Side-chain changes in a minibinder against a Bacillus YhzD-like protein

The starting design is a 73-residue minibinder that sits against a YhzD-like protein from Bacillus, pairing two of its strands with strands of the target. All structures and outcomes described here are computed predictions, and none has been tested in the laboratory.

Target sequence: MSKQQYAYRVAFYLSNGKEVSGRITHHEDPETYLKAIEGLIEKEKPILIKKLGTIIQSKYITHVKIVEVIVC

Starting design: MRIRKRREERRGSVREVWYDFYDDRGRLVAKVDVEERDDGTIPIDAELGDMSEEELEEFYRLLARELGAELAQ

The predicted pose of the binder on its target:
């Protein structure tokens, strides 16, 4: 049984004007991933993003966008 | 897997911490440099050795717990 995969770029925009972004391949569709990220941001703790290999302080995140979606 | 804080320095508003990760056989499998800045970013520089998928999952769990972070994909 084949698995649905999605590839997309996630971009985090910070209050100091910086952008932290990268490409993710994941079995969850981008809308579901975005909702999960928004839930983590509400916890106001740092977020370690495995696929990007980085940590972002959630209180500095102004918004998140997902773009360049490819269904594999 | 076991995490060990190798060194910690504070330079003004910036805190830098170095971690070493060892597998259950005592082999060094990762070296991590974390820089906690006051601008909302925590850059991570990591040198990863050969790890199984299970070991890599444990590595991220330990690192996130050490830093008080939520883990996301």
């Amino acid at each position: 049984m084949s698995k649905q995969q999605y590839a997309y770029r996630v971009a985090f925009y910070l209050s100091n004007g910086k952008e932290v972004s990268g490409r993710i391949t994941h079995h969850e569709d981008p809308e579901t991933y975005l909702k999960a990220i928004e839930g983590l941001i509400e916890k106001e703790k740092p977020i370690l993003i495995k696929k990007l290999g980085t940590i972002i302080q959630s209180k500095y995140i102004t918004h998140v966008k997902i773009v360049e979606v490819i269904v594999c | 897997m076991r995490i060990r804080k190798r060194r910690e320095e504070r330079r003004g508003s910036v805190r830098e911490v170095w971690y070493d990760f060892y597998d259950d056989r005592g082999r060094l499998v990762a070296k991590v440099d974390v820089e906690e800045r006051d601008d909302g970013t925590i850059p991570i520089d990591a040198e990863l050795g050969d790890m199984s998928e299970e070991e890599l999952e444990e590595f991220y769990r330990l690192l996130a717990r050490e830093l008080g972070a939520e883990l996301a994909q």

In the binder's fourth strand, Gly40 and Ile42 form backbone hydrogen bonds with target Gln57 and Ile55, while Asp39, in the preceding loop, meets target Asn16 and Lys18. The binder's helix rests on target Leu48, Lys50 and Ile55. In its fifth strand, Glu70 and Ala72 pair with the backbone of target Pro46, Leu48 and Lys50. Each variant is compared with the incumbent, the best design up to that point.

1. E70G is predicted to be tolerated, and the starting design remains the incumbent. Binder Glu70 lies against target Leu40 and forms salt bridges with target Lys43 and Lys45. Glycine gives up these contacts but keeps the strand pairing, which suggests that the side chain brings little net benefit.

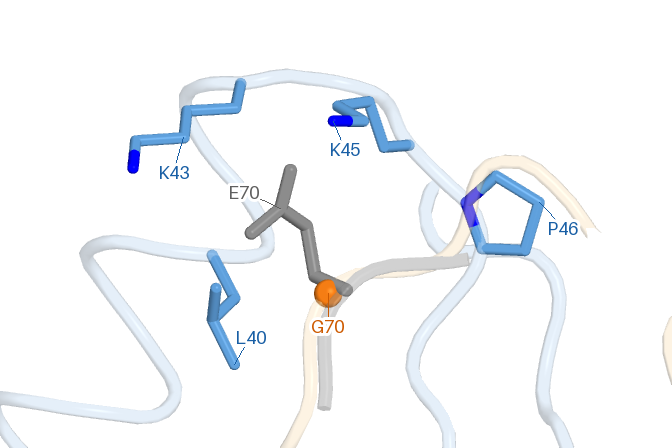
E70G beside target Leu40, Lys43, Lys45 and Pro46, with the old side chain in gray, the new in orange and target residues in blue. Throughout, dashed lines are the polar contacts of just the one model drawn; the description keeps to bonds found in a majority of the models.

2. A72L is predicted to strengthen binding and is carried forward. Alanine offers only backbone hydrogen bonds, whereas leucine keeps them and reaches into a pocket lined by target Tyr33, Ile37, Leu40, Ile47 and Ile49. Burial of this nonpolar surface probably explains the gain. Binder Gln73 also acquires hydrogen bonds to target His26 and Lys50.

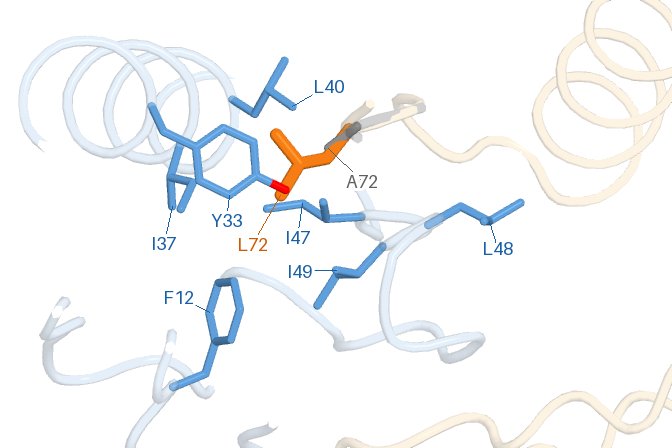
A72L among target Phe12, Tyr33, Ile37, Leu40, Ile47 and Ile49.

3. D39E is disfavored by the calculation and is dropped. Binder Asp39 has a backbone hydrogen bond to target Asn16 and a salt bridge with target Lys18. Glutamate loses both and merely grazes target Tyr60. The charge is unchanged, so the extra methylene seems to fit this loop poorly.

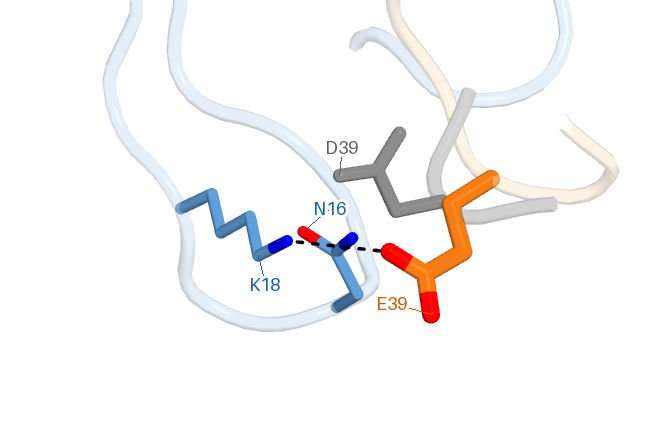
D39E near target Asn16 and Lys18.

4. I44L and L67H together are predicted to boost binding, and both enter the incumbent. Binder residue 44 stays on target Thr54 and Ile55 and trades target Leu48 for Gly53, while binder His67 touches Ile55 as leucine did. Binder Ile42 gains contacts with target Thr54 and Gln57, and binder Ala64 with target Leu48, although binder Asp39 loses its bond to target Asn16. The strand and helix may settle more snugly, but neither change can be credited alone.

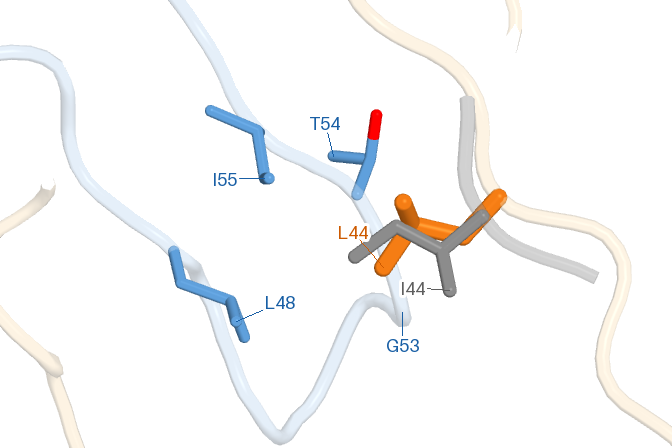
I44L against target Leu48, Gly53, Thr54 and Ile55.

5. The variant with L71R and L72V is predicted to bind more weakly, so both leucines stay. Arginine shifts the contact of binder residue 71 from target Leu48 to Lys50, a residue of like charge. Valine still meets target Tyr33, Ile47 and Ile49 but falls short of Ile37 and Leu40. Either the charge or the underfilled pocket could be responsible.

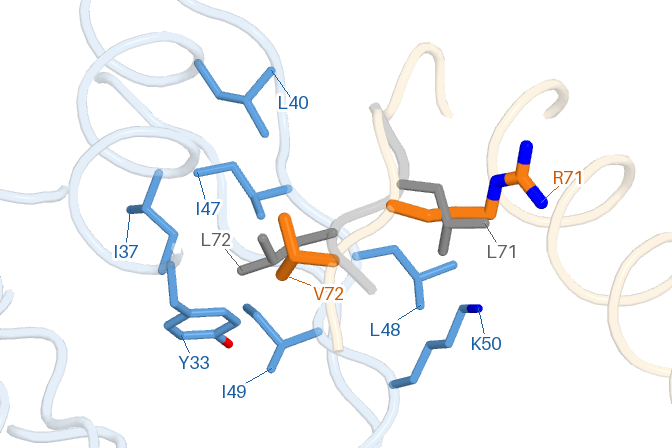
L72V and L71R with target Tyr33, Ile37, Leu40, Ile47, Leu48, Ile49 and Lys50.

6. D39S is predicted to be severely damaging and is discarded. Serine recovers the backbone hydrogen bond to target Asn16 but cannot replace aspartate's salt bridge with target Lys18. A small polar group without the charge appears insufficient here.

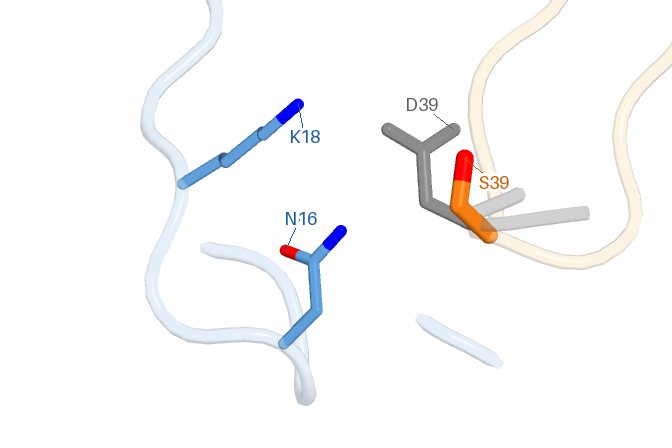
D39S beside target Asn16 and Lys18.

7. I42E with A69I is predicted to diminish binding, and the incumbent stands. Binder Glu42 keeps its pairing with target Ile55 but loses isoleucine's contacts with target Thr54 and Gln57. Binder Ile69 stays on target Pro46 and exchanges Ile47 for Leu48 and Ile55, the same target residues that binder Ala64 and His67 cease to touch. A charge beside nonpolar surface and crowding of the helix are both plausible costs.

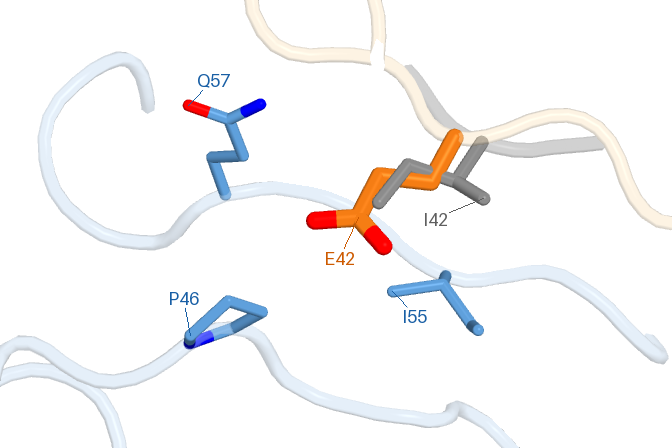
I42E with target Pro46, Ile55 and Gln57.

8. D39E, now in the design carrying Leu44 and His67, is again predicted to weaken binding and is set aside. This time glutamate preserves the salt bridge with target Lys18, so that pairing alone seems not to account for the preference for aspartate. The small shifts along the binder's fourth strand offer no clear explanation.

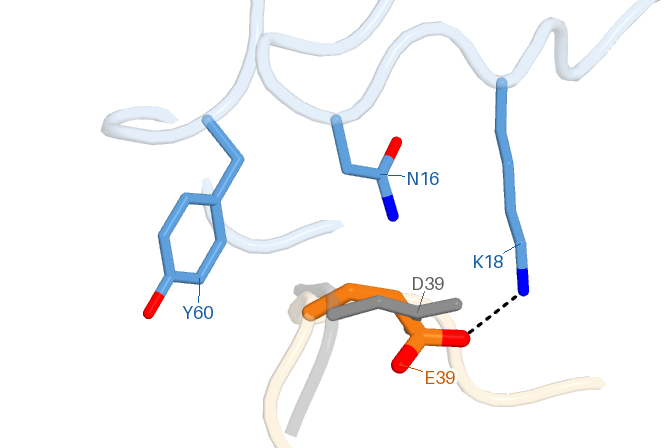
D39E with target Asn16, Lys18 and Tyr60.

9. D39A combined with L71M is strongly disfavored by the calculation, and neither is kept. Alanine removes the salt bridge with target Lys18, and methionine only brushes target Leu48, where leucine was seated. The result resembles that of D39S, which casts suspicion on the missing carboxylate, though the methionine may contribute.

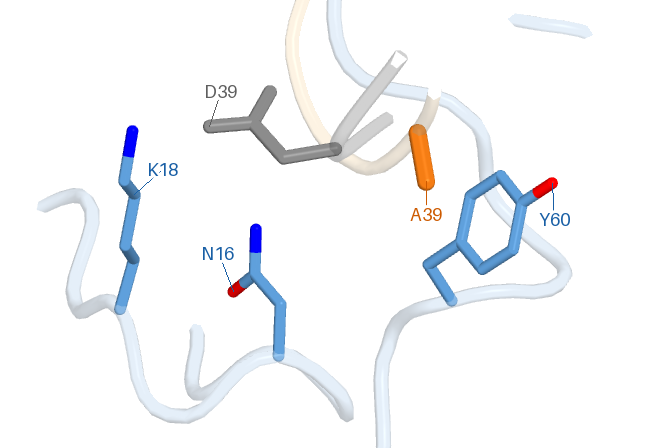
D39A near target Asn16, Lys18 and Tyr60.

10. H67F leaves predicted binding about the same, and histidine is retained. Both rings lie against target Ile55. This helix position seems to gain nothing from a more hydrophobic ring.

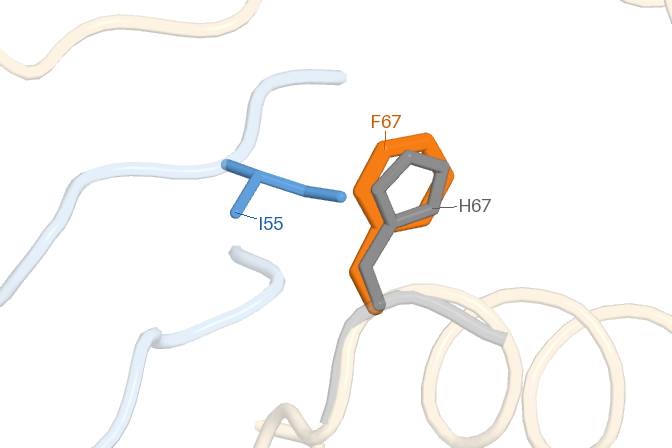
H67F beside target Ile55.

11. L44F is predicted to be tolerated but does not displace the incumbent. Phenylalanine keeps leucine's contacts with target Gly53, Thr54 and Ile55 and adds Leu48. Meanwhile binder Tyr60 leaves that same Leu48 and binder Ile42 leaves target Gln57, so gains and losses may cancel.

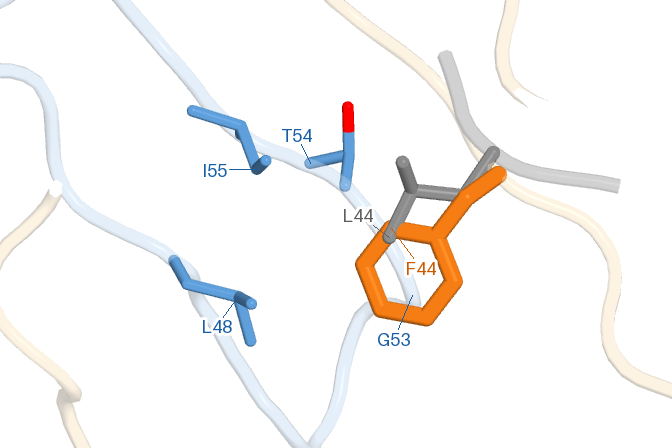
L44F against target Leu48, Gly53, Thr54 and Ile55.

12. L44T with Y60K is predicted to weaken binding greatly and is rejected. In the incumbent, binder Leu44 covers target Gly53, Thr54 and Ile55, and binder Tyr60 rests on target Leu48 and Lys50. The variant cannot be placed reliably on the target, so its contacts are unknown. Replacing two large packing groups with more polar ones could harm either the interface or the binder's own fold.

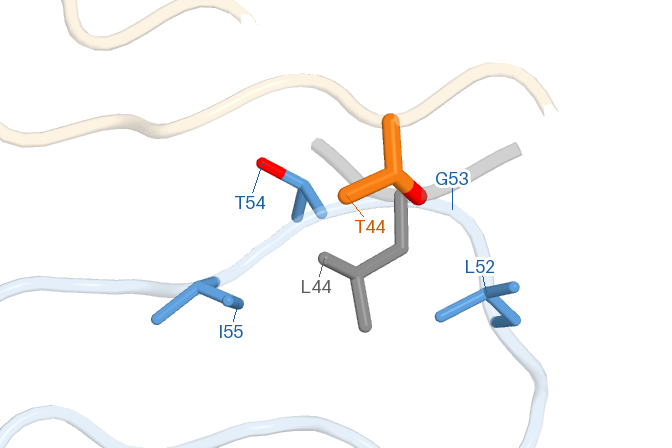
L44T with target Leu52, Gly53, Thr54 and Ile55.

13. L72G is predicted to diminish binding sharply, so leucine stays. Glycine maintains the backbone bonds to target Leu48 and Lys50 but empties the nonpolar pocket, and binder Gln73 loses its hydrogen bonds to target His26 and Lys50. Together with A72L, this argues that filling the pocket adds much to what strand pairing provides.

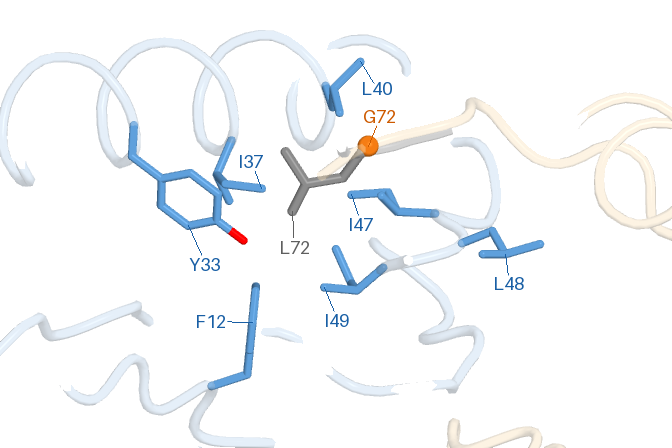
L72G among target Phe12, Tyr33, Ile37, Leu40, Ile47 and Ile49.

14. T41W is predicted to be advantageous and joins the incumbent. Threonine, in the binder's fourth strand, scarcely reaches the target. Tryptophan lies across target Lys18 and Val20 and forms a hydrogen bond with target Thr54, while binder Asp39 gains one with target Asn16. The indole probably suits this site because it offers both a broad nonpolar face and a hydrogen-bond donor.

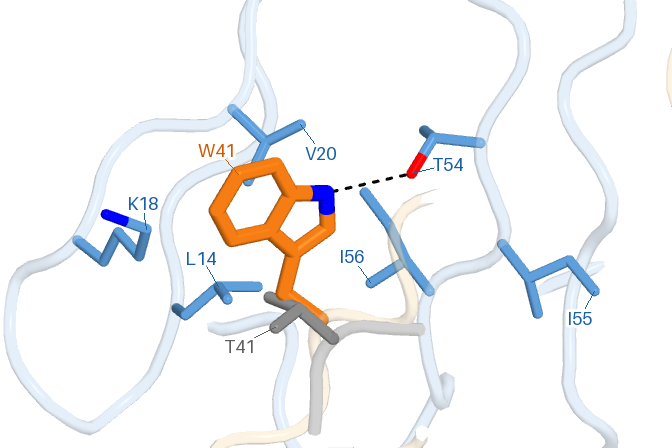
T41W with target Leu14, Lys18, Val20, Thr54, Ile55 and Ile56.

15. G40E is heavily disfavored by the calculation and is not adopted. The backbone bond from binder Gly40 to target Gln57 disappears, and glutamate makes only glancing contacts in return. Binder Trp41 also loses its hold on target Lys18 and Thr54, and binder Ile42 on target Gln57. A side chain here may prevent the strand from approaching closely, or disturb a conformation that glycine adopts easily.

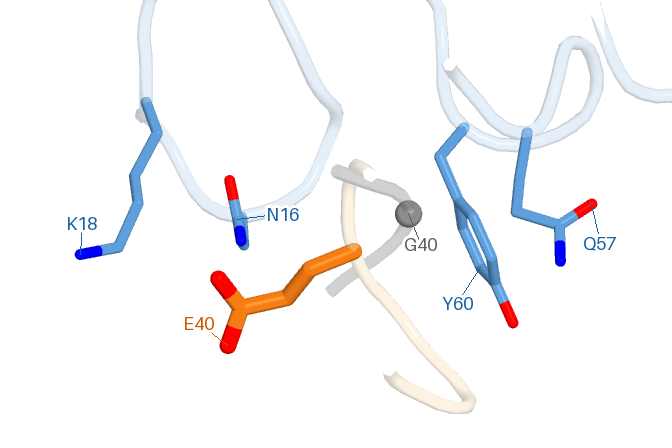
G40E near target Asn16, Lys18, Gln57 and Tyr60.

16. L44F with A69G is predicted to be highly damaging, leaving the incumbent in place. No dependable arrangement of the complex emerges. Binder Ala69 had rested on target Pro46 and Ile47, and glycine removes its methyl group and may loosen the loop. Because L44F alone was tolerated in an earlier design, A69G or the combination is the likelier cause.

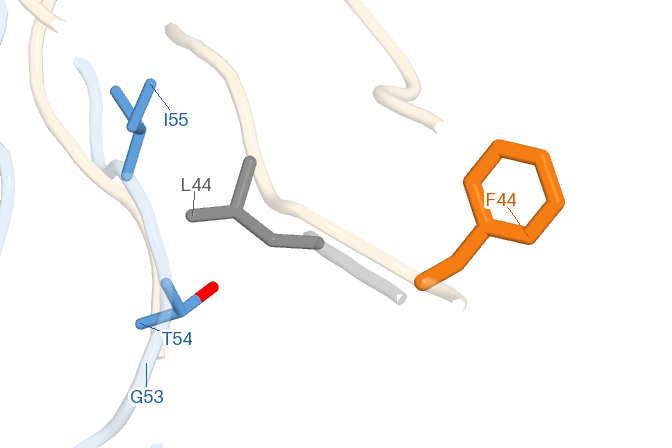
L44F with target Gly53, Thr54 and Ile55, the variant being superimposed on the earlier design's pose.

The best design overall is variant 14, which carries T41W, I44L, L67H and A72L. It is predicted to bind far more tightly than the starting design, and its interface is modelled with confidence.

Final design: MRIRKRREERRGSVREVWYDFYDDRGRLVAKVDVEERDDGWIPLDAELGDMSEEELEEFYRLLAREHGAELLQ

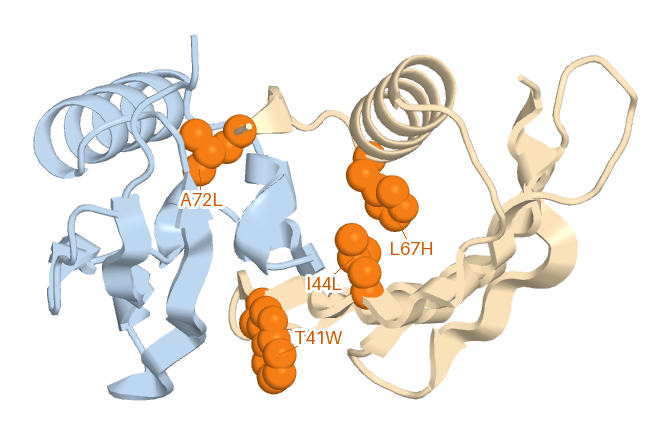
The whole final complex, with the target in pale blue, the binder in pale orange and side chains that differ from the start as orange spheres.

For this target, the predictions favor two paired strands reinforced by large nonpolar side chains. Leucine at binder position 72 fills the pocket around target Tyr33 and Ile47, and tryptophan at binder position 41 covers target Lys18 and Val20. Just before the tryptophan, the binder does best with aspartate at 39, which in the final model hydrogen-bonds to target Asn16, and glycine at 40. Binder Ile42, Leu44, Tyr60, Ala69 and Leu71 supply packing around target Pro46, Leu48 and Ile55, although the case for keeping them rests on paired changes.

The calculation allows glycine at binder position 70 and phenylalanine at 44 or 67, each taken singly. It disfavors lengthening or neutralizing binder Asp39, placing glutamate at 40 and shrinking Leu72. Less certainly, it also disfavors polar or charged replacements at the packing positions and a change in the size of binder Ala69.